Biochemist: The target is an archaeal protein, an archease domain, and the binder is a 64-residue miniprotein. Their sequences are as follows.
Target: MLPVNVFYKQKMQHTLQSTARPYVPDWMKSLGRCKYPKGEIMSSWPFGTTADIGLRVFSSSPEGVLKEAVLGMQNILLSAAEFDLPWHHSQWNIGKDDWDRMLVKVLEETLYRAEIHNEWVVDISFMLGKQLHCQVAWVDASEVEREVEIKAITRHDLQVRELGAAEQISSPYPEVPDIIGPGWIADVVFDI
Starting binder: SELDNKPTITLIFERDEDGDLVLLDVFYLPNWETAEELADDLDLDIERVIYEGKVYAIWTPKKQ

Backbone model:
């Protein structure tokens, strides 16, 4: 039997085929050396609390943690969608703040866009400048069926923090593995 | 124009210690105006490239 978090990831990948970066011709990439990650491992684990759903996220960067949290939340919500839905692109600006506050703002914006603007986020990336700049890909939310409803992003046990090399963090939830740094983790609890 | 409304494929570069360009990331932005506005906010130079019917933005750090 597949674990719950593997099922959620497969559900998202199967339904909403994702490409992390646009295709760019080699001559254009060769304007400089390439430094961006090759095949970064996605790491998020939903877990059940008494009445809610939590999510733990791991990435090599705080921007990566925000990305994995958004995609993890969307995977929790997703029941079904049509294949090969057309993708659209937007750019959001989120007020600069501590990483845990920006995480909540981004998750709230993601829910708001689906509810109010019919925009179901399928991919996202971040650049921190004077604001948190978000490069967003979305599909028509009316083409997406949801399995659950998230009423709020809570601040219960909310954290975003760096793990040092060899620093280990565990979880009381069996579906969440032990994680060893270096890297970044986030925890968030959704009120359903 | 028609090209201004197409998604803009954006390449962001930095300069290393020797002044050579290093490609940091590639992503979509919704249109050219957004690519210009964001480059300005990030204090980057922007070059437009049209290639095989697609719009590219090349963002580079301003020289000192």
């Amino acid at each position: 039997m597949l674990p719950v978090n593997v099922f959620y990831k497969q559900k998202m990948q199967h339904t909403l085929q994702s490409t992390a970066r646009p295709y760019v011709p080699d001559w254009m990439k060769s304007l400089g050396r390439c430094k961006y990650p090759k095949g970064e491992i996605m790491s998020s684990w939903p877990f059940g609390t008494t009445a809610d759903i939590g999510l733990r996220v791991f990435s090599s960067s705080p921007e990566g943690v925000l990305k994995e949290a958004v995609l993890g939340m969307q995977n929790i919500l997703l029941s079904a969608a049509e294949f090969d839905l057309p993708w659209h692109h937007s750019q959001w600006n989120i007020g600069k703040d501590d990483w845990d506050r920006m995480l909540v703002k981004v998750l709230e914006e993601t829910l708001y866009r689906a509810e109010i603007h019919n925009e179901w986020v399928v991919d996202i990336s971040f650049m921190l400048g004077k604001q948190l700049h978000c490069q967003v890909a979305w599909v028509d939310a009316s083409e997406v069926e949801r399995e659950v409803e998230i009423k709020a992003i809570t601040r219960h046990d909310l954290q975003v923090r760096e793990l040092g090399a060899a620093e280990q963090i565990s979880s009381p939830y069996p579906e969440v593995p032990d994680i060893i740094g270096p890297g970044w983790i986030a925890d968030v609890v959704f009120d359903i | 124009s028609e090209l201004d409304n197409k998604p803009t494929i954006t390449l962001i570069f930095e300069r290393d210690e020797d002044g050579d360009l290093v490609l940091l990331d590639v992503f979509y932005l919704p249109n050219w105006e957004t690519a210009e506005e964001l480059a300005d906010d990030l204090d980057l130079d922007i070059e437009r490239v049209i290639y095989e019917g697609k719009v590219y933005a090349i963002w580079t750090p301003k020289k000192q």
How does the starting design sit?

Structural biologist: Mostly through its first two strands. The backbone of binder Leu21 and Leu23 pairs with target Arg33, and Leu23 also pairs with Lys35. Binder Glu14, Asp16 and Asp25 form salt bridges with target Lys35, Arg33 and Arg21. Nonpolar side chains cover much of the rest: Leu11 meets target Val24 and Met28, Phe27 meets Met127 and Gln135, and Leu38 on the helix meets Gln91 and His133. All of this, poses and effects alike, is a structural model's prediction: likely, but not verified by experiment.

Biochemist: Take I9M+L11W+L21R first. Ile9 touches target Pro22, and Leu11 and Leu21 sit as you describe. What happens?

Structural biologist: The variant is predicted to impair binding, so the starting design remains the running best. The model finds no placement it trusts, so the new contacts can't be read. One likely problem is charge, since L21R brings a positive side chain close to target Arg33. The three substitutions are not separated, though.

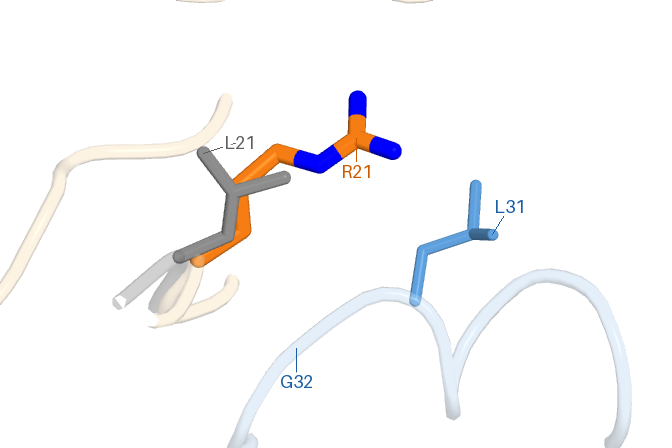
L21R, laid onto the earlier design's pose, with the old side chain in gray, the new one in orange and target Leu31 and Gly32 in blue. Dashes in these pictures mark polar contacts in a single prediction; the description keeps to bonds found in a majority of the models.

Biochemist: Next is N5D+N31S, two loop positions with no lasting contact to the target. Does anything change?

Structural biologist: Predicted affinity increases, and both substitutions are carried forward. Asp5 and Ser31 don't touch the target steadily either, so the contacts leave the gain unexplained.

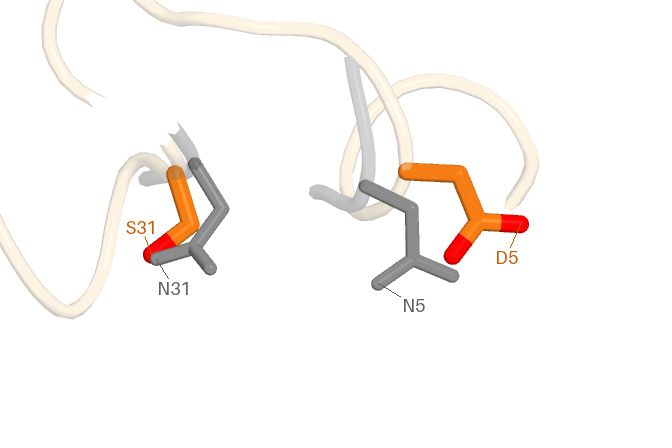
N5D and N31S, with no target residue close enough to be drawn.

Biochemist: Now K6R+D25N+D40E. Only Asp25 has a partner, target Arg21. How does this variant do?

Structural biologist: It is predicted to impair binding severely, and the running best stays. Asn is neutral, so it can't keep the salt bridge to Arg21. Whether that drives the loss is unclear, because three substitutions arrive together and the pose is unreliable.

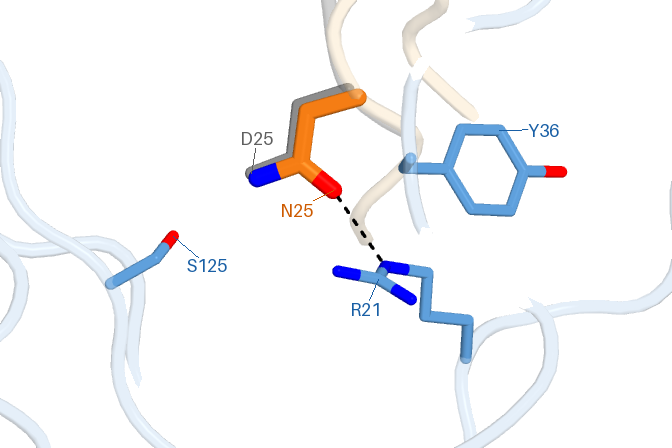
D25N, with target Arg21, Tyr36 and Ser125.

Biochemist: What about T34D+V49E? Thr34 lies against target Gln91, and Val49 against Trp27.

Structural biologist: Predicted affinity decreases sharply, and neither substitution is kept. Both put a negative charge where an uncharged side chain was. With no dependable pose, the contacts don't show which one matters.

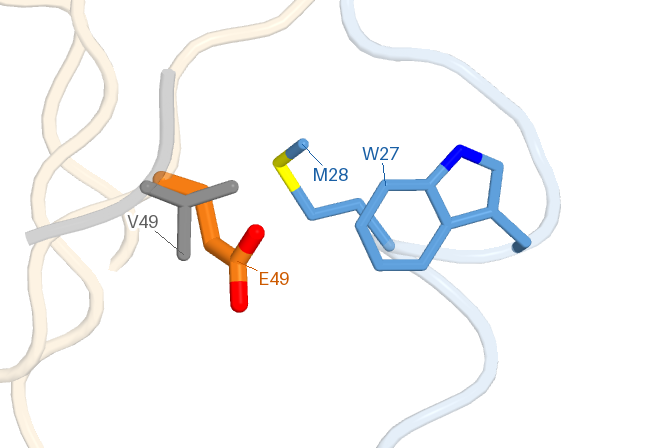
V49E, with target Trp27 and Met28.

Biochemist: The next variant is D25N+V49E+I58V, where Ile58 touches target Leu31. What is the outcome?

Structural biologist: Binding is again predicted to be impaired by a wide margin, so the running best is unchanged. I58V only trims a nonpolar side chain. The model settles on no clear arrangement, and the earlier contacts alone don't account for so large a drop.

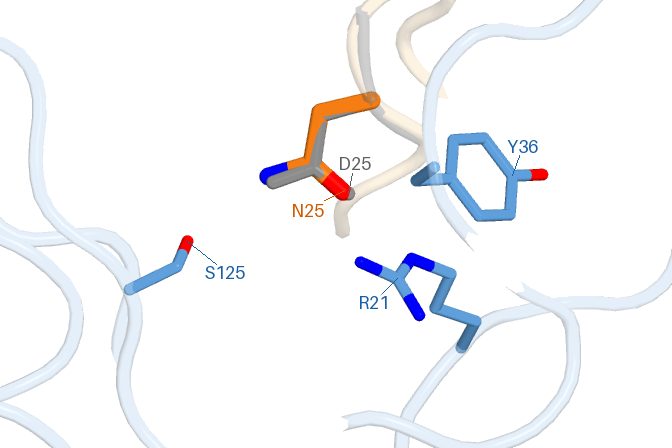
D25N, laid onto the earlier design's pose, with target Arg21, Tyr36 and Ser125.

Biochemist: I9V+L29V also trims side chains. Ile9 meets target Pro22, and Leu29 meets Gln91 and Gln135. Is that tolerated?

Structural biologist: No, the model predicts a large loss of affinity, and Ile9 and Leu29 stay. Valine is smaller, so it may fill these contacts less well. Even so, the size of the effect is surprising for such mild substitutions, and the pose is too uncertain to explain it.

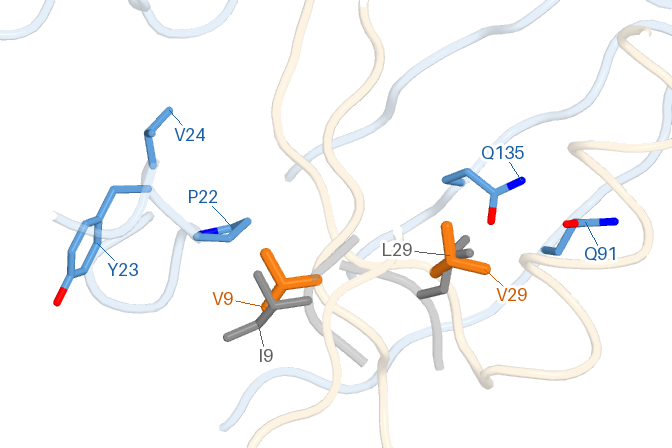
L29V and I9V, with target Pro22, Tyr23, Val24, Gln91 and Gln135.

Biochemist: Then Y28H+P30E. Tyr28 rests on target Pro22 and His89, and Pro30 on His89, Ser90 and Gln91.

Structural biologist: This variant is predicted to impair binding strongly, and the running best holds. Both substitutions make the surface facing Pro22 and His89 more polar, which probably weakens nonpolar contact there. The two effects can't be told apart.

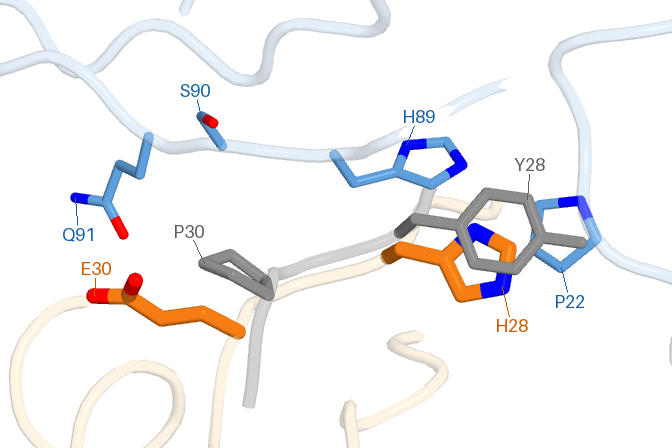
Y28H and P30E, with target Pro22, His89, Ser90 and Gln91.

Biochemist: How about E14D+L23A+P30T? Glu14 bridges to target Lys35, and the Leu23 side chain covers Lys29, Cys34 and Tyr36.

Structural biologist: Predicted affinity falls steeply, and nothing is carried forward. Alanine is much smaller than leucine, so L23A likely gives up most of that side-chain contact. E14D and P30T may contribute too, and no trusted pose shows how the contacts rearrange.

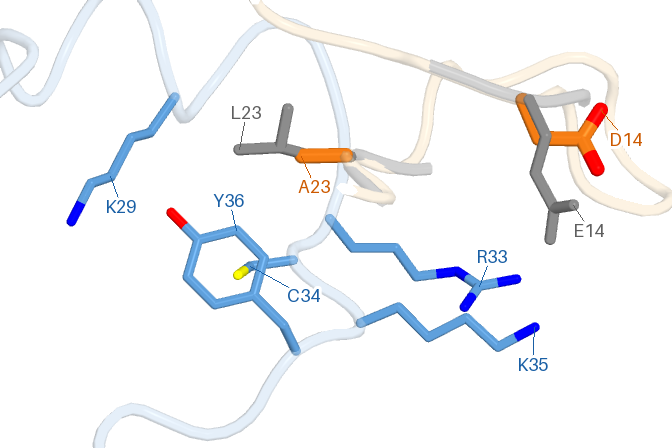
L23A and E14D, laid onto the earlier design's pose, with target Lys29, Arg33, Cys34, Lys35 and Tyr36.

Biochemist: L11E+L23R+L24V returns to Leu23, and it also alters Leu11, beside target Val24 and Met28, and Leu24, beside Lys35.

Structural biologist: It is predicted to impair binding by a large margin, leaving the running best in place. L23R puts a positive charge among target Lys29, Arg33 and Lys35, where repulsion is likely. That is an inference, since the pose is unclear and the substitutions come as a set.

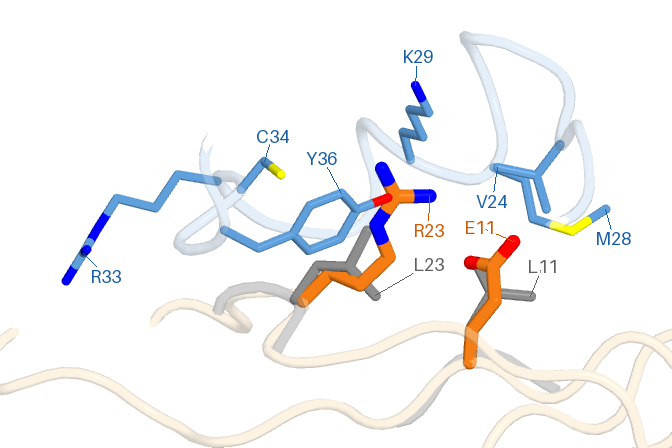
L23R and L11E, laid onto the earlier design's pose, with target Val24, Met28, Lys29, Arg33, Cys34 and Tyr36.

Biochemist: D25N+V49E comes back, this time with W59L. Trp59 touches target Met127. What does the model say?

Structural biologist: Predicted affinity increases greatly, and all three substitutions join the running best. The binder shifts on the target. Asp25 had bridged to Arg21; the Asn25 side chain now hydrogen-bonds to Ser125 and to the backbone of Phe126, and it also touches Met127. A neutral polar side chain plausibly suits that spot.

Biochemist: And the rest of the interface?

Structural biologist: Glu49 and Leu59 make no steady contact. Binder Phe13 gains Met28, while Asp16 gains a salt bridge with Lys35. In exchange, Pro7 loses His89, Ile9 loses Pro22 and Leu11 loses Val24. D25N+V49E did badly alongside I58V, so the gain can't be credited to that pair alone.

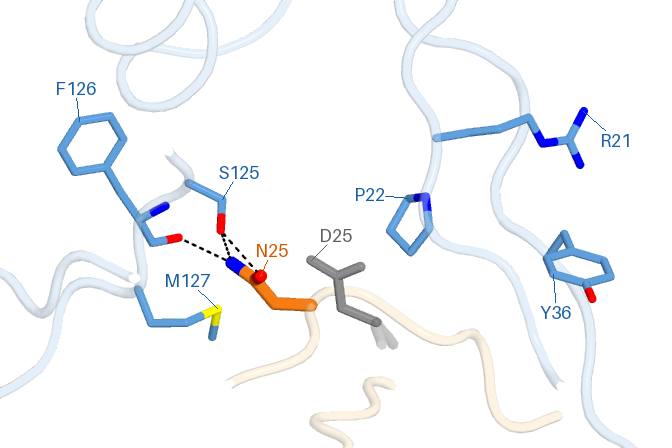
D25N, with target Arg21, Pro22, Tyr36, Ser125, Phe126 and Met127.

Biochemist: From this new running best, consider I12E+V22W. Ile12 rests on target Met127, and Val22 on Lys35 and Pro37.

Structural biologist: The variant is predicted to impair binding severely, so Ile12 and Val22 stay. I12E sets a charge against nonpolar Met127, a likely mismatch. V22W adds bulk at the same time, and without a trusted pose its share is unknown.

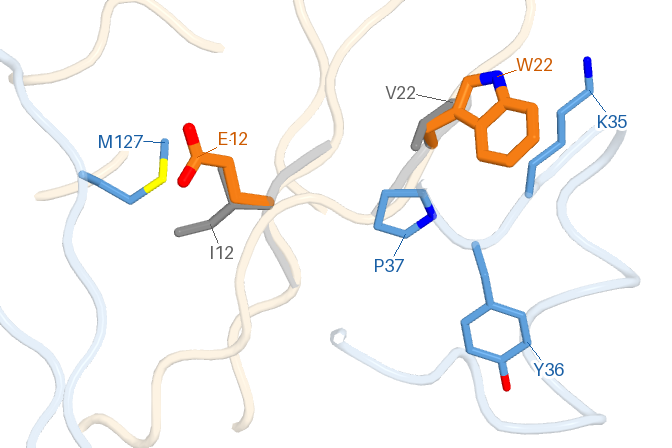
V22W and I12E, laid onto the earlier design's pose, with target Lys35, Tyr36, Pro37 and Met127.

Biochemist: Next is L38M+K54E+I58V. Leu38 touches target His133, Ile58 touches Met28, and Lys54 touches nothing steadily.

Structural biologist: Predicted affinity is essentially unchanged, and the running best is kept. Met38 holds His133 and adds Met127, while Val58 meets Trp27 instead of Met28. These side chains all remain nonpolar, which may be why the set is tolerated. Position 54 still has no lasting contact.

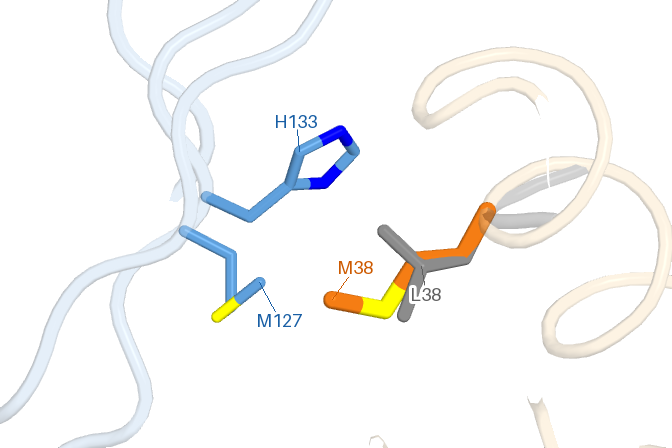
L38M, with target Met127 and His133.

Biochemist: V26P+Y28F+Y51V covers three strand positions. Val26 only grazes target Gln135. Tyr28 lies on His89 and Gln135, with its backbone bonded to Gln91 and Gln135. Tyr51 meets Trp27.

Structural biologist: A large loss of affinity is predicted, and none of the three is adopted. Y51V removes an aromatic ring facing Trp27, which probably costs contact. The pose isn't dependable, so blame can't be divided.

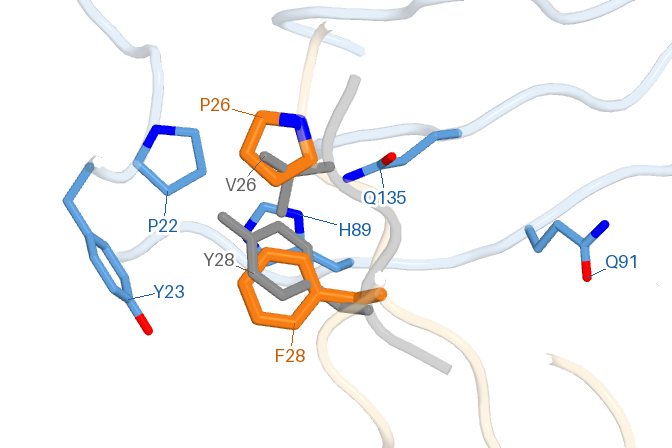
Y28F and V26P, with target Pro22, Tyr23, His89, Gln91 and Gln135.

Biochemist: What if Y28F is paired with F27R? Phe27 covers target Met127, His133, Cys134 and Gln135.

Structural biologist: The pair is predicted to impair binding strongly, and the running best stays. F27R trades a large nonpolar ring for a charged chain beside Met127, a plausible cause. Y28F is present too, and the model offers no firm pose.

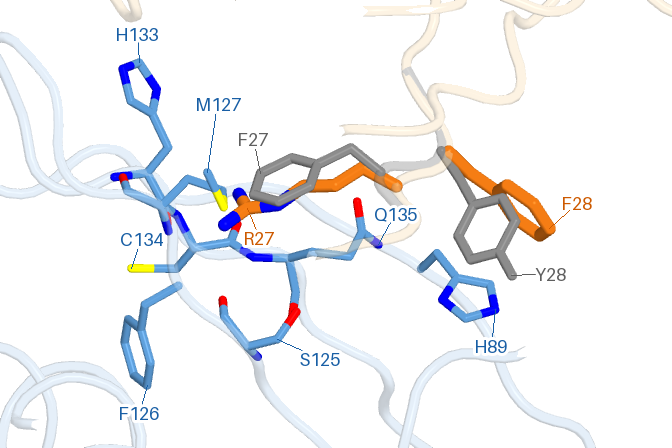
F27R and Y28F, laid onto the earlier design's pose, with target His89, Ser125, Phe126, Met127, His133, Cys134 and Gln135.

Biochemist: Y28F appears once more, in L11H+I12V+Y28F. Leu11 now touches only target Met28.

Structural biologist: Predicted affinity decreases greatly, although here the contacts can be read. His11 gains a hydrogen bond to the backbone of Tyr23 and touches Pro25, and Val12 keeps Met127. On the other side, Phe28 loses its contact with Gln135 and its backbone bond to Gln91. Asn25 loses its bond to the backbone of Phe126, and Phe27 loses Cys134. Those losses fit the direction, but gains elsewhere leave the size only partly explained.

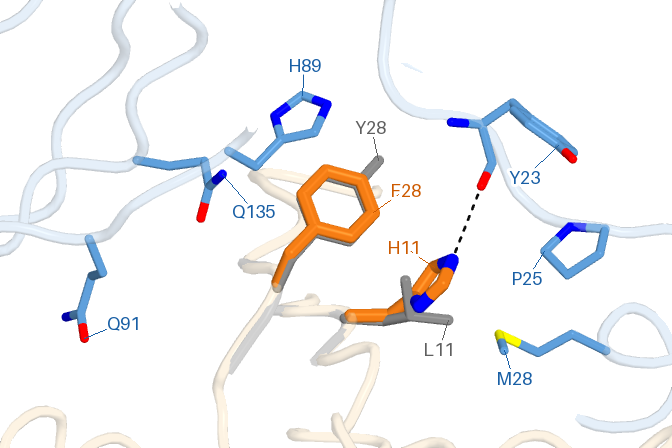
Y28F and L11H, with target Tyr23, Pro25, Met28, His89, Gln91 and Gln135.

Biochemist: And I12K+L21F+E49D? The Leu21 backbone pairs with target Arg33 and Lys35 while its side chain touches Cys34. Glu49 is free of the target.

Structural biologist: It is predicted to impair binding severely, so the running best is unchanged. Like I12E, I12K puts a charge against Met127, which probably doesn't suit it. L21F also changes size and shape at the paired strand, and no reliable pose separates the two.

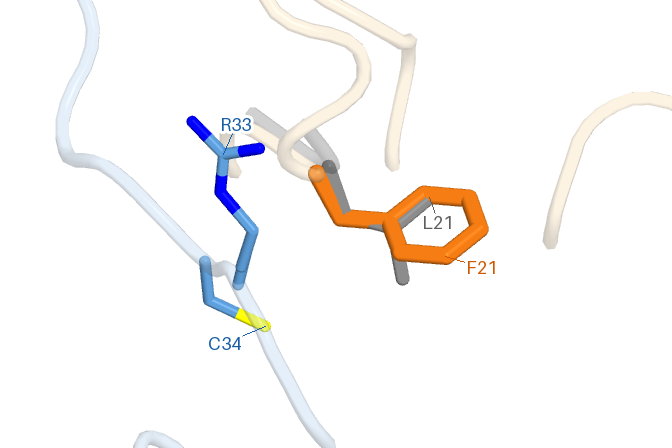
L21F, laid onto the earlier design's pose, with target Arg33 and Cys34.

Biochemist: So which design ends up on top?

Structural biologist: The one carrying N5D+N31S and then D25N+V49E+W59L. It is predicted to bind far better than the start, with a confident pose.
Final binder: SELDDKPTITLIFERDEDGDLVLLNVFYLPSWETAEELADDLDLDIEREIYEGKVYAILTPKKQ

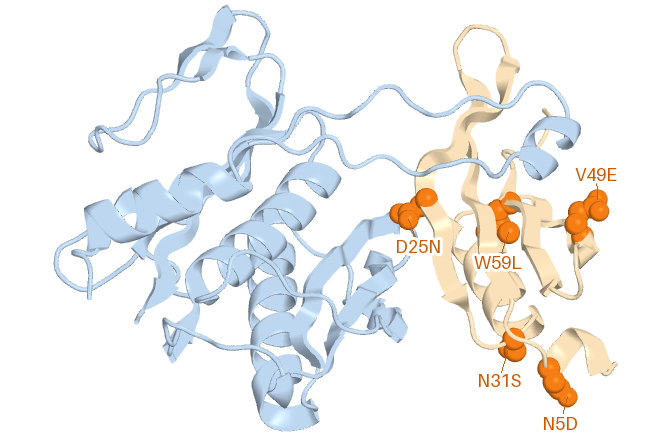
The whole final complex, with the target in pale blue, the binder in pale orange and the side chains that differ from the start as orange spheres.

Biochemist: What, then, does this target want from a binder?

Structural biologist: The predictions favor a second strand that pairs with target Arg33 and Lys35 through Leu21 and Leu23. Every variant that alters either leucine loses, always in company with other substitutions. Acids suit the positive patch: Asp16, Asp18 and Asp20 form salt bridges there in the final model, though none was varied. Adding positive charge nearby looks unwise.

Around Met127, nonpolar side chains are favored: Ile12, Phe27 and Leu42. Variants with a charge at 12 or 27 lose heavily, while Val12 keeps the contact within a losing set. Tyr28 is best left alone, since His and Phe appear only in losing variants. Tyr51 and Tyr56 offer aromatic rings to Trp27. On the helix, Leu38 seems to accept Met, and Asp41 bonds to Lys130, Gln131 and His133.

Asn25 is the conditional lesson. It reaches Ser125 and Phe126 well in the final pose, yet it also appears in two losing sets, so its value seems to depend on what surrounds it.